# Nanobody variants against ClpS

The target was the bacterial Clp protease adaptor ClpS.

Target sequence: MAAPEELHHMKMPTRLGGPVETPDVQDLESTDIAVAPPWMTILHNCDCHTFEEVVKQLMKAIGCSEERGWELAWQVHNTGKAVVKVAPEAECVRVGNILAAIGLIVTVTQS

Starting nanobody, numbered sequentially: QWQLVESGGGLVQAGGSLRLSCTASGFTFSDLPFGWYRQTAGNEREWVALITTRGLAIYADSVKGRFTISRDNAKNTVYLQMNSLKPEDTAVYYCTAAGERYWSGRSEYWGQGTPVTVSS

This is the structural model for those sequences.
Amino acid sequence: MAAPEELHHMKMPTRLGGPVETPDVQDLESTDIAVAPPWMTILHNCDCHTFEEVVKQLMKAIGCSEERGWELAWQVHNTGKAVVKVAPEAECVRVGNILAAIGLIVTVTQS
Amino acid sequence: QWQLVESGGGLVQAGGSLRLSCTASGFTFSDLPFGWYRQTAGNEREWVALITTRGLAIYADSVKGRFTISRDNAKNTVYLQMNSLKPEDTAVYYCTAAGERYWSGRSEYWGQGTPVTVSS
């Protein structure tokens, strides 16, 4: 029995706030509140990469197709920025770290 | 000197087709991605299509399956073939390019625009 303490953290992602919710005083702080706004990873333009480098890193960071990566890179080029991920904070930070690993300029913020 | 000249716009009936051209001069054409945007009265410019340096074509959902972007590097020309045109495709169409091969927000070049009117 060498179960790590992480098992206690993961025992219950339940659930949800339906229209009817009667909380039996459980560990609700581990349950995401249904109305909490998601986070965003925002990619900003820079002068430090080719289009192909940006597209390749986007595919790595968010698992998108090459077509979607070009769409995002083109949007950032023409408008200055694009939202490349909408997700819980941890996922947006993970995406941001992968993009930043080659020097791309990113912000992670709650929507 | 960097220059883009659009042509091919005009009046066409719904269901018809037009082919727009954009001829570039002053830069190494094959090193640059090119795009088409359109602007309807009272609205911001809307992205329509992009062709990459390697010739991959990418489209906005509203035109996918009806429009085809292509490039002819020997003629320094980008084309937009527009089929099955609808009245909502009525707009001024602009060709645009990155002004350099690096990903940069400070360089963009636009043509003068070519008007397209699709009558019902």

All structures and outcomes here were predicted by computation, and none was measured.

## 1. Position 33

The CDR1 replacement p.Pro33Ile was predicted to bind better than the starting design and became the template for further trials. Like proline, isoleucine lay against target Phe51, Trp70 and Trp74, but its larger hydrophobic side chain may have fitted this aromatic patch more fully. Target Glu52 also traded a hydrogen bond with binder Thr53 for a salt bridge with binder Arg54.

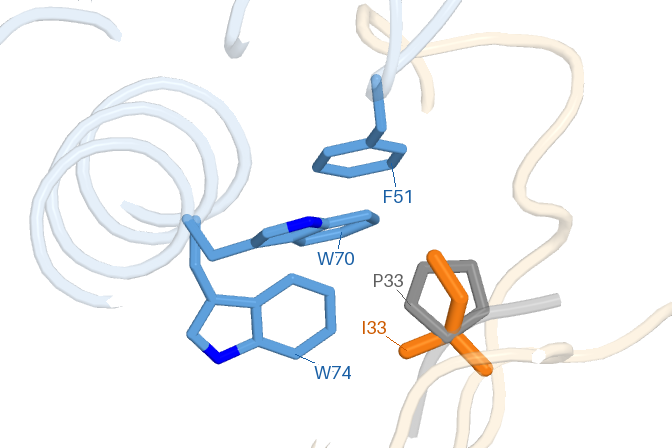
The p.Pro33Ile site, with the old side chain gray, the new one orange and target Phe51, Trp70 and Trp74 blue. Only one of the repeated predictions is pictured each time, with dashes for its possible hydrogen bonds; the description keeps to bonds found in a majority of the models.

## 2. Positions 58 and 104

With p.Ile58His in CDR2 and p.Ser104Ile in CDR3, the modelled interaction got much weaker. Binder Ile58 had contacted target Glu67, Trp70 and Glu71, while binder Ser104 had rested against target Asp47. The variant could not be placed reliably, leaving the cause unresolved.

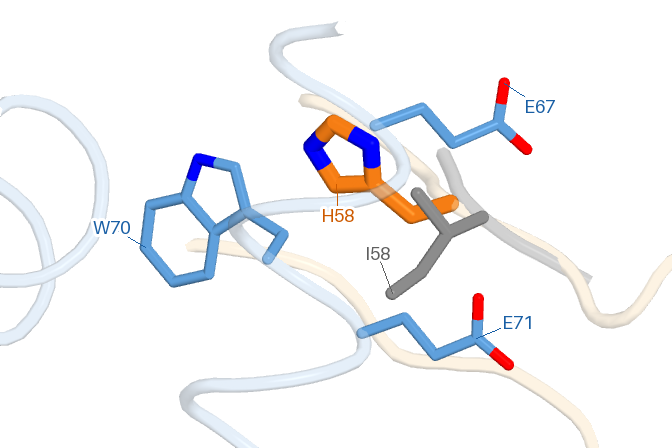
The p.Ile58His site beside target Glu67, Trp70 and Glu71.

## 3. Positions 50 and 52

The CDR2 pair p.Leu50Ile and p.Thr52Trp was expected to reduce affinity. Both original residues had touched target Trp70, and the leucine also reached target Trp74. Altered branching or a bulky indole might have spoiled that fit, but no dependable complex was available to check.

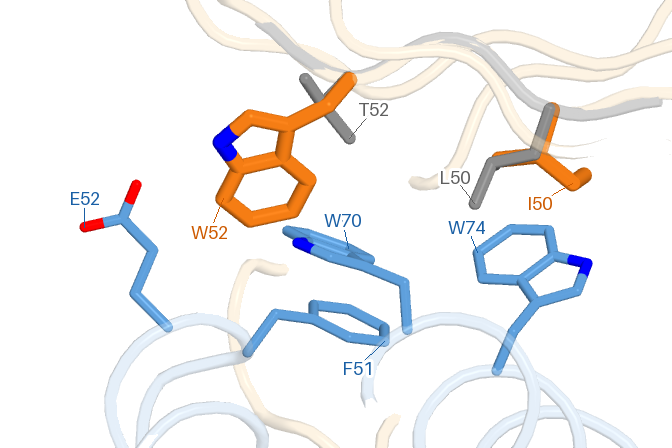
The p.Thr52Trp and p.Leu50Ile variant laid onto the template's pose, with target Phe51, Glu52, Trp70 and Trp74.

## 4. Positions 33 and 50

Combining p.Ile33Asn with p.Leu50Thr gave a design far inferior by the score. The template's two aliphatic residues had shared target Trp70 and Trp74. Polar substitutes probably covered these rings poorly, although the new binding geometry was uncertain.

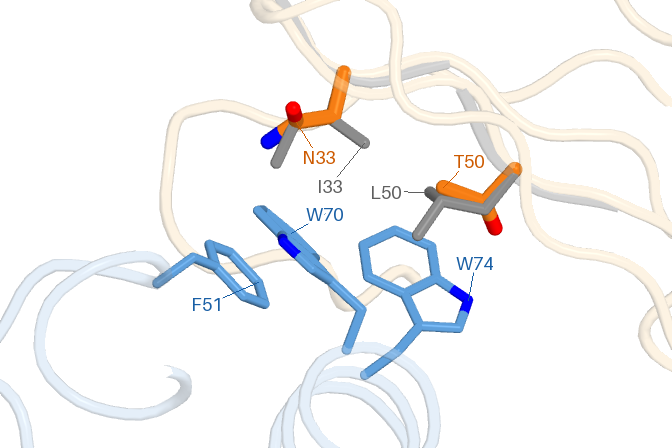
The p.Leu50Thr and p.Ile33Asn variant laid onto the template's pose, with target Phe51, Trp70 and Trp74.

## 5. Positions 58 and 100

A variant carrying p.Ile58His and the CDR3 replacement p.Glu100Gln was predicted to bind far worse. Binder Glu100 had formed a backbone hydrogen bond with target Phe51, despite sitting near the like-charged target Glu52. No reliable pose emerged. Histidine at 58 had now accompanied two large losses, making it suspect, though it was never tested alone.

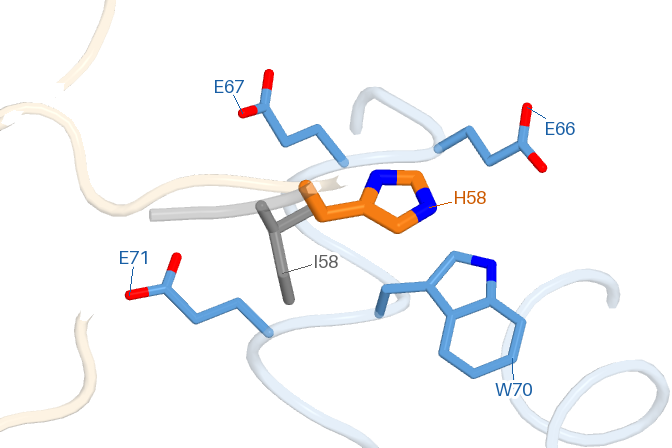
The p.Ile58His site among target Glu66, Glu67, Trp70 and Glu71.

## 6. Position 50

On its own, p.Leu50Tyr was expected to reduce affinity sharply. Leucine had nestled against target Trp70 and Trp74, where a rigid phenol ring may have lacked room. The model gave no trustworthy placement to confirm this.

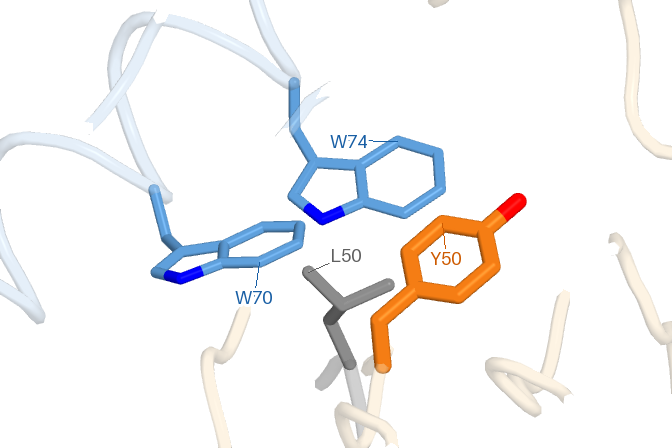
The p.Leu50Tyr site with target Trp70 and Trp74.

## 7. Positions 57 and 103

Together, p.Ala57Tyr in CDR2 and p.Trp103Gln in CDR3 left predicted affinity about unchanged, and the template was kept. Binder Trp103 had filled a pocket lined by target Leu43, Asn45, Cys46, Thr50, Phe51, Val54, Val76 and Leu104. Glutamine made only backbone hydrogen bonds to target Asn45 and His77.

Alanine at 57 had grazed target Glu67, whereas tyrosine found no steady partner. New packing by binder Tyr37, Trp47 and Tyr102 may have compensated, but the contacts did not fully explain the tie.

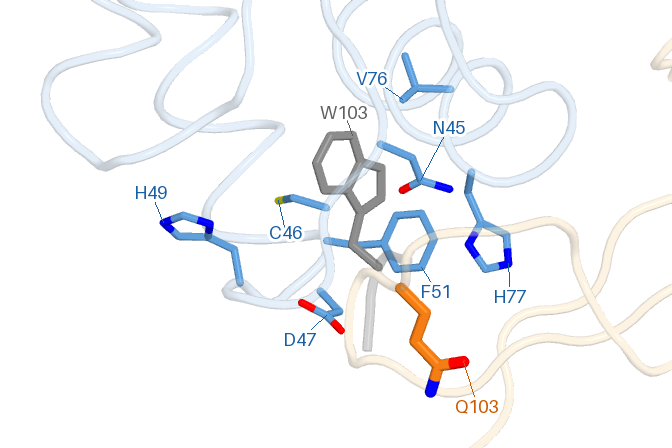
The p.Trp103Gln site with target Asn45, Cys46, Asp47, His49, Phe51, Val76 and His77.

## 8. Position 108

The modelled interaction got much stronger with p.Glu108Ser in CDR3, and this variant became the template. Glutamate had made no lasting contact, while serine hydrogen-bonded to target His77 and Asn78. A short, neutral side chain apparently suited this helix end. Binder framework residues gained packing too: Tyr37 and Thr96 against target Trp74, and Trp47 against target Glu71.

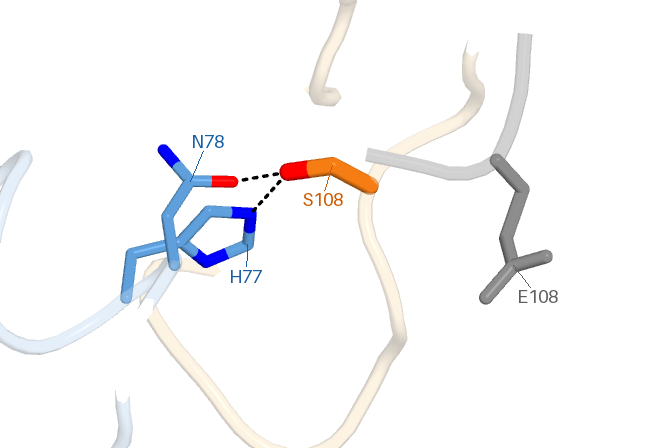
The p.Glu108Ser site beside target His77 and Asn78.

## 9. Position 98

The CDR3 replacement p.Ala98Gly was inferior by the score. Alanine had sat against target Phe51, Trp74 and His77, but glycine only brushed the last two. Removing the methyl group plausibly left a gap or loosened the loop.

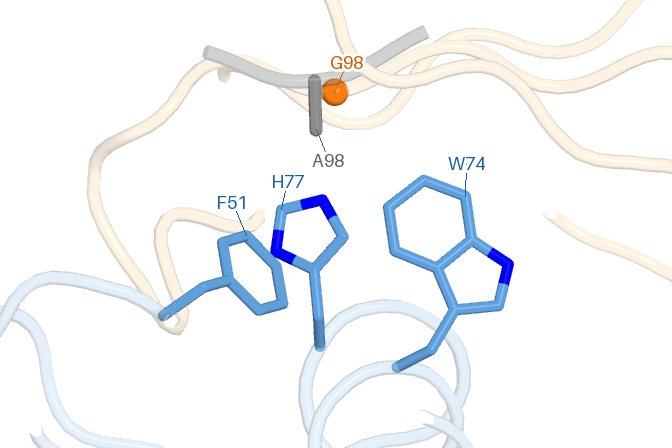
The p.Ala98Gly site with target Phe51, Trp74 and His77.

## 10. Positions 33 and 59

Introducing p.Ile33Glu with the CDR2 replacement p.Tyr59Lys was expected to reduce affinity. Glutamate still met target Phe51, Trp70 and Trp74, but burying a charge among those rings was probably costly. Position 59 also lost its faint contact with target Glu67, and binder Glu100 lost hydrogen bonds to target Phe51 and Glu52.

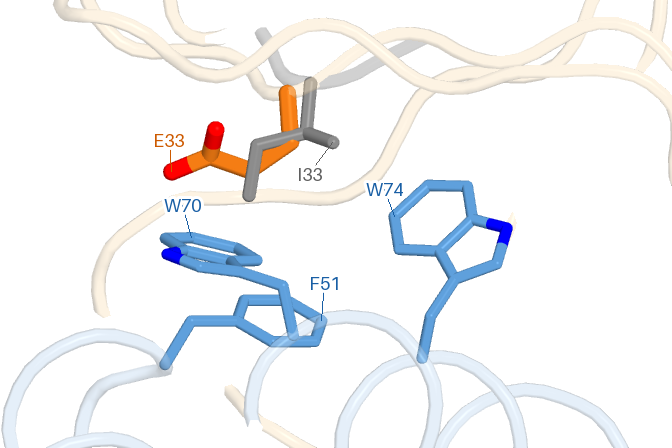
The p.Ile33Glu site among target Phe51, Trp70 and Trp74.

## 11. Position 103

With p.Trp103Leu alone, the nanobody was predicted to bind worse. Leucine lay against target Asp47 instead of filling the pocket, and hydrogen bonds to the backbones of target His49 and Ala73 disappeared. Hydrophobicity alone seemed a poor substitute for the indole, although trial 7 had tolerated its loss in another context.

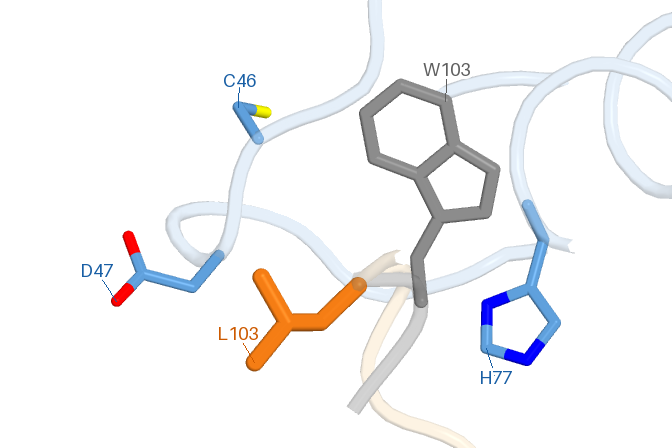
The p.Trp103Leu site with target Cys46, Asp47 and His77, the old binder laid onto the new pose.

## 12. Positions 58 and 107

The pairing of p.Ile58Val with p.Ser107Tyr in CDR3 was superior by the score, and both entered the template. Valine kept contact with target Glu67 but gave up target Trp70, while tyrosine, like serine, only skimmed target His77. Binder Trp110 gained packing against target Asn78, and binder Ser108 lost its hydrogen bond to target His77. These mixed changes offered no clear explanation.

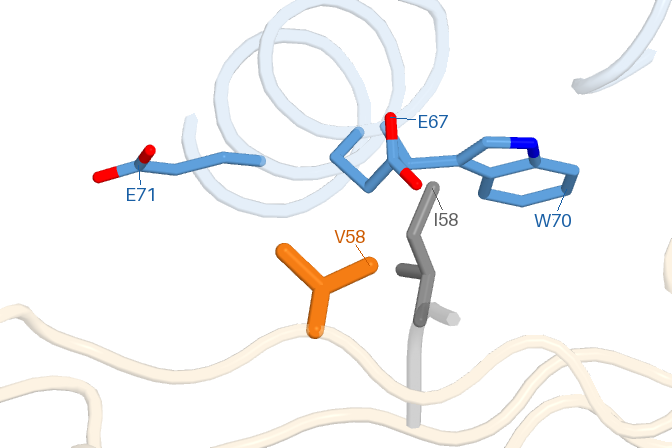
The p.Ile58Val site beside target Glu67, Trp70 and Glu71.

## 13. Positions 33 and 103

After p.Ile33Arg and p.Trp103Gln, the modelled interaction got weaker. Arginine retained the aromatic contacts and added a salt bridge to target Glu52, while glutamine abandoned the pocket for target Asp47. Either the vacant pocket or a charge beside the rings could have outweighed that bridge.

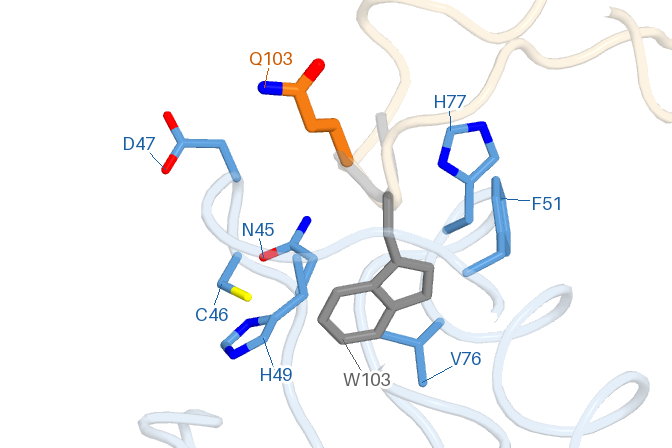
The p.Trp103Gln site among target Asn45, Cys46, Asp47, His49, Phe51, Val76 and His77.

## 14. Positions 98 and 99

The adjacent CDR3 replacements p.Ala98Gly and p.Gly99Ile were expected to enhance affinity and were carried forward. Glycine again gave up alanine's packing, and isoleucine made only glancing contact with target Phe51. However, binder Trp103 gained backbone hydrogen bonds to target Asn45 and His77. Since p.Ala98Gly alone had hurt an earlier template, the pair may have acted by reshaping the loop.

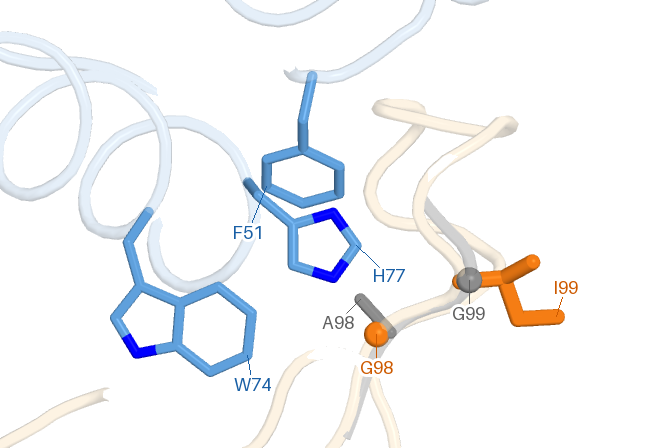
The p.Ala98Gly and p.Gly99Ile sites with target Phe51, Trp74 and His77.

## 15. Position 34

In CDR1, p.Phe34Leu made no appreciable difference to predicted binding and was not retained. Both residues scarcely reached target Trp74, consistent with a minor role at the interface.

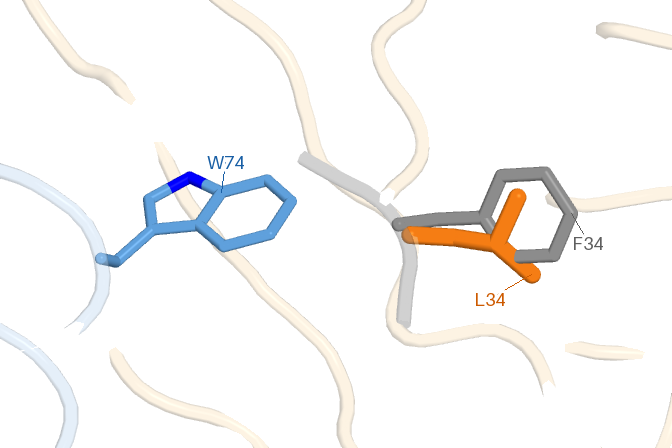
The p.Phe34Leu site near target Trp74.

## 16. Positions 100 and 103

The design with p.Glu100Tyr and p.Trp103Thr was far inferior by the score. Tyrosine removed the like-charge pairing with target Glu52 and hydrogen-bonded to it, but lost the backbone bond to target Phe51. Threonine touched target Thr50 and Phe51 without reaching target Leu43, Val54, Val76 or Leu104. Both changes may have weakened the loop's anchoring.

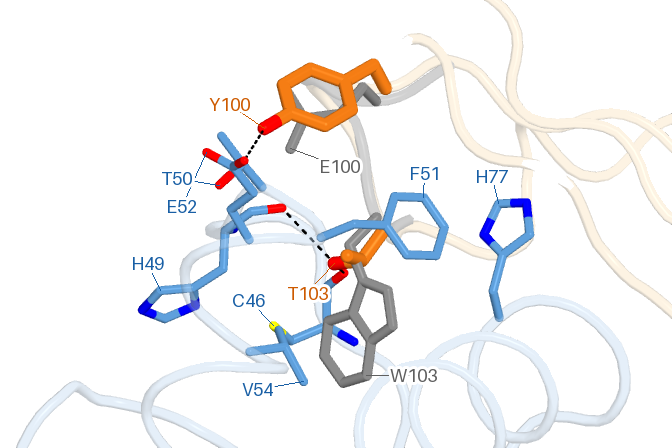
The p.Trp103Thr and p.Glu100Tyr sites with target Cys46, His49, Thr50, Phe51, Glu52, Val54 and His77.

## 17. Positions 100 and 108

With p.Glu100Ser and p.Ser108Tyr, the nanobody was predicted to bind far worse. Position 100 lost its hold on target Phe51 and Glu52. Tyrosine engaged target Trp74 and His77 but lacked serine's bond to target Asn78. The binder shifted, and its Ile33 and Tyr37 both lost packing against target Trp74, perhaps through crowding at 108 or lost anchoring at 100.

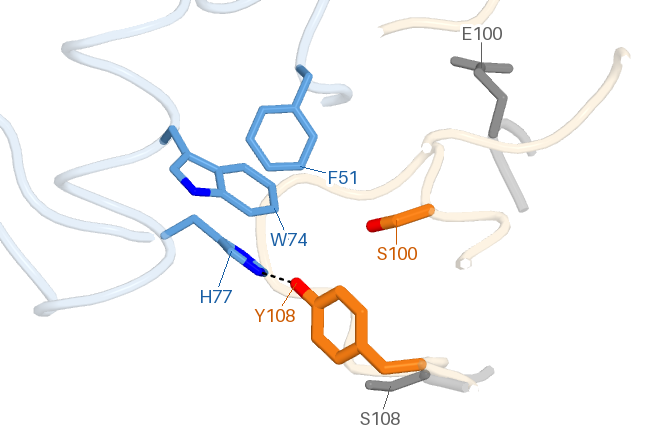
The p.Ser108Tyr and p.Glu100Ser sites with target Phe51, Trp74 and His77, the old binder laid onto the new pose.

## The final design and what the predictions favored

The best design came from trial 14 and carried p.Pro33Ile, p.Ile58Val, p.Ala98Gly, p.Gly99Ile, p.Ser107Tyr and p.Glu108Ser. It was predicted to bind far better than the start, with a confidently modelled interface.

Final sequence: QWQLVESGGGLVQAGGSLRLSCTASGFTFSDLIFGWYRQTAGNEREWVALITTRGLAVYADSVKGRFTISRDNAKNTVYLQMNSLKPEDTAVYYCTAGIERYWSGRYSYWGQGTPVTVSS

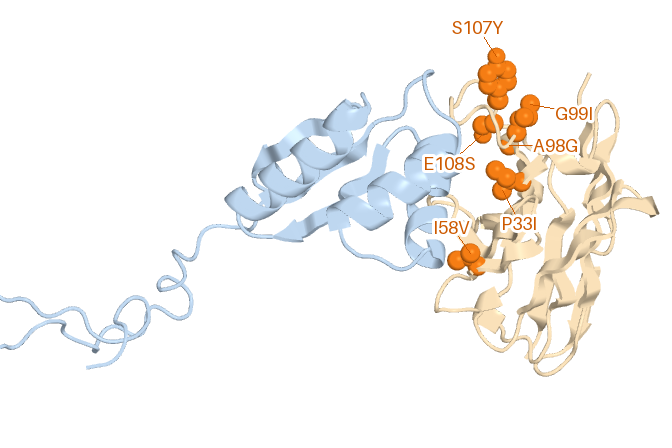
The final complex, with the target pale blue, the binder pale orange and side chains that differ from the start as orange spheres.

The predictions favored aliphatic binder residues, Ile33 and Leu50, over the patch formed by target Phe51, Trp70 and Trp74, and a small polar serine at 108 beside target His77 and Asn78. Only tryptophan at 103 filled the pocket, though one paired glutamine variant scored level without it. Binder Glu100 supplied hydrogen bonds to the target backbone, while binder Arg54 and Arg106 complemented acidic target Glu52, Glu66 and Asp47. Binder Val58 with Tyr107, and Gly98 with Ile99, were favored as pairs.

Single replacements argued against tyrosine at binder position 50, leucine at 103 and glycine at 98 without its neighboring change. Polar or charged residues at 33, histidine at 58, tyrosine at 108 and loss of glutamate at 100 also looked unfavorable, but only on the evidence of combined replacements.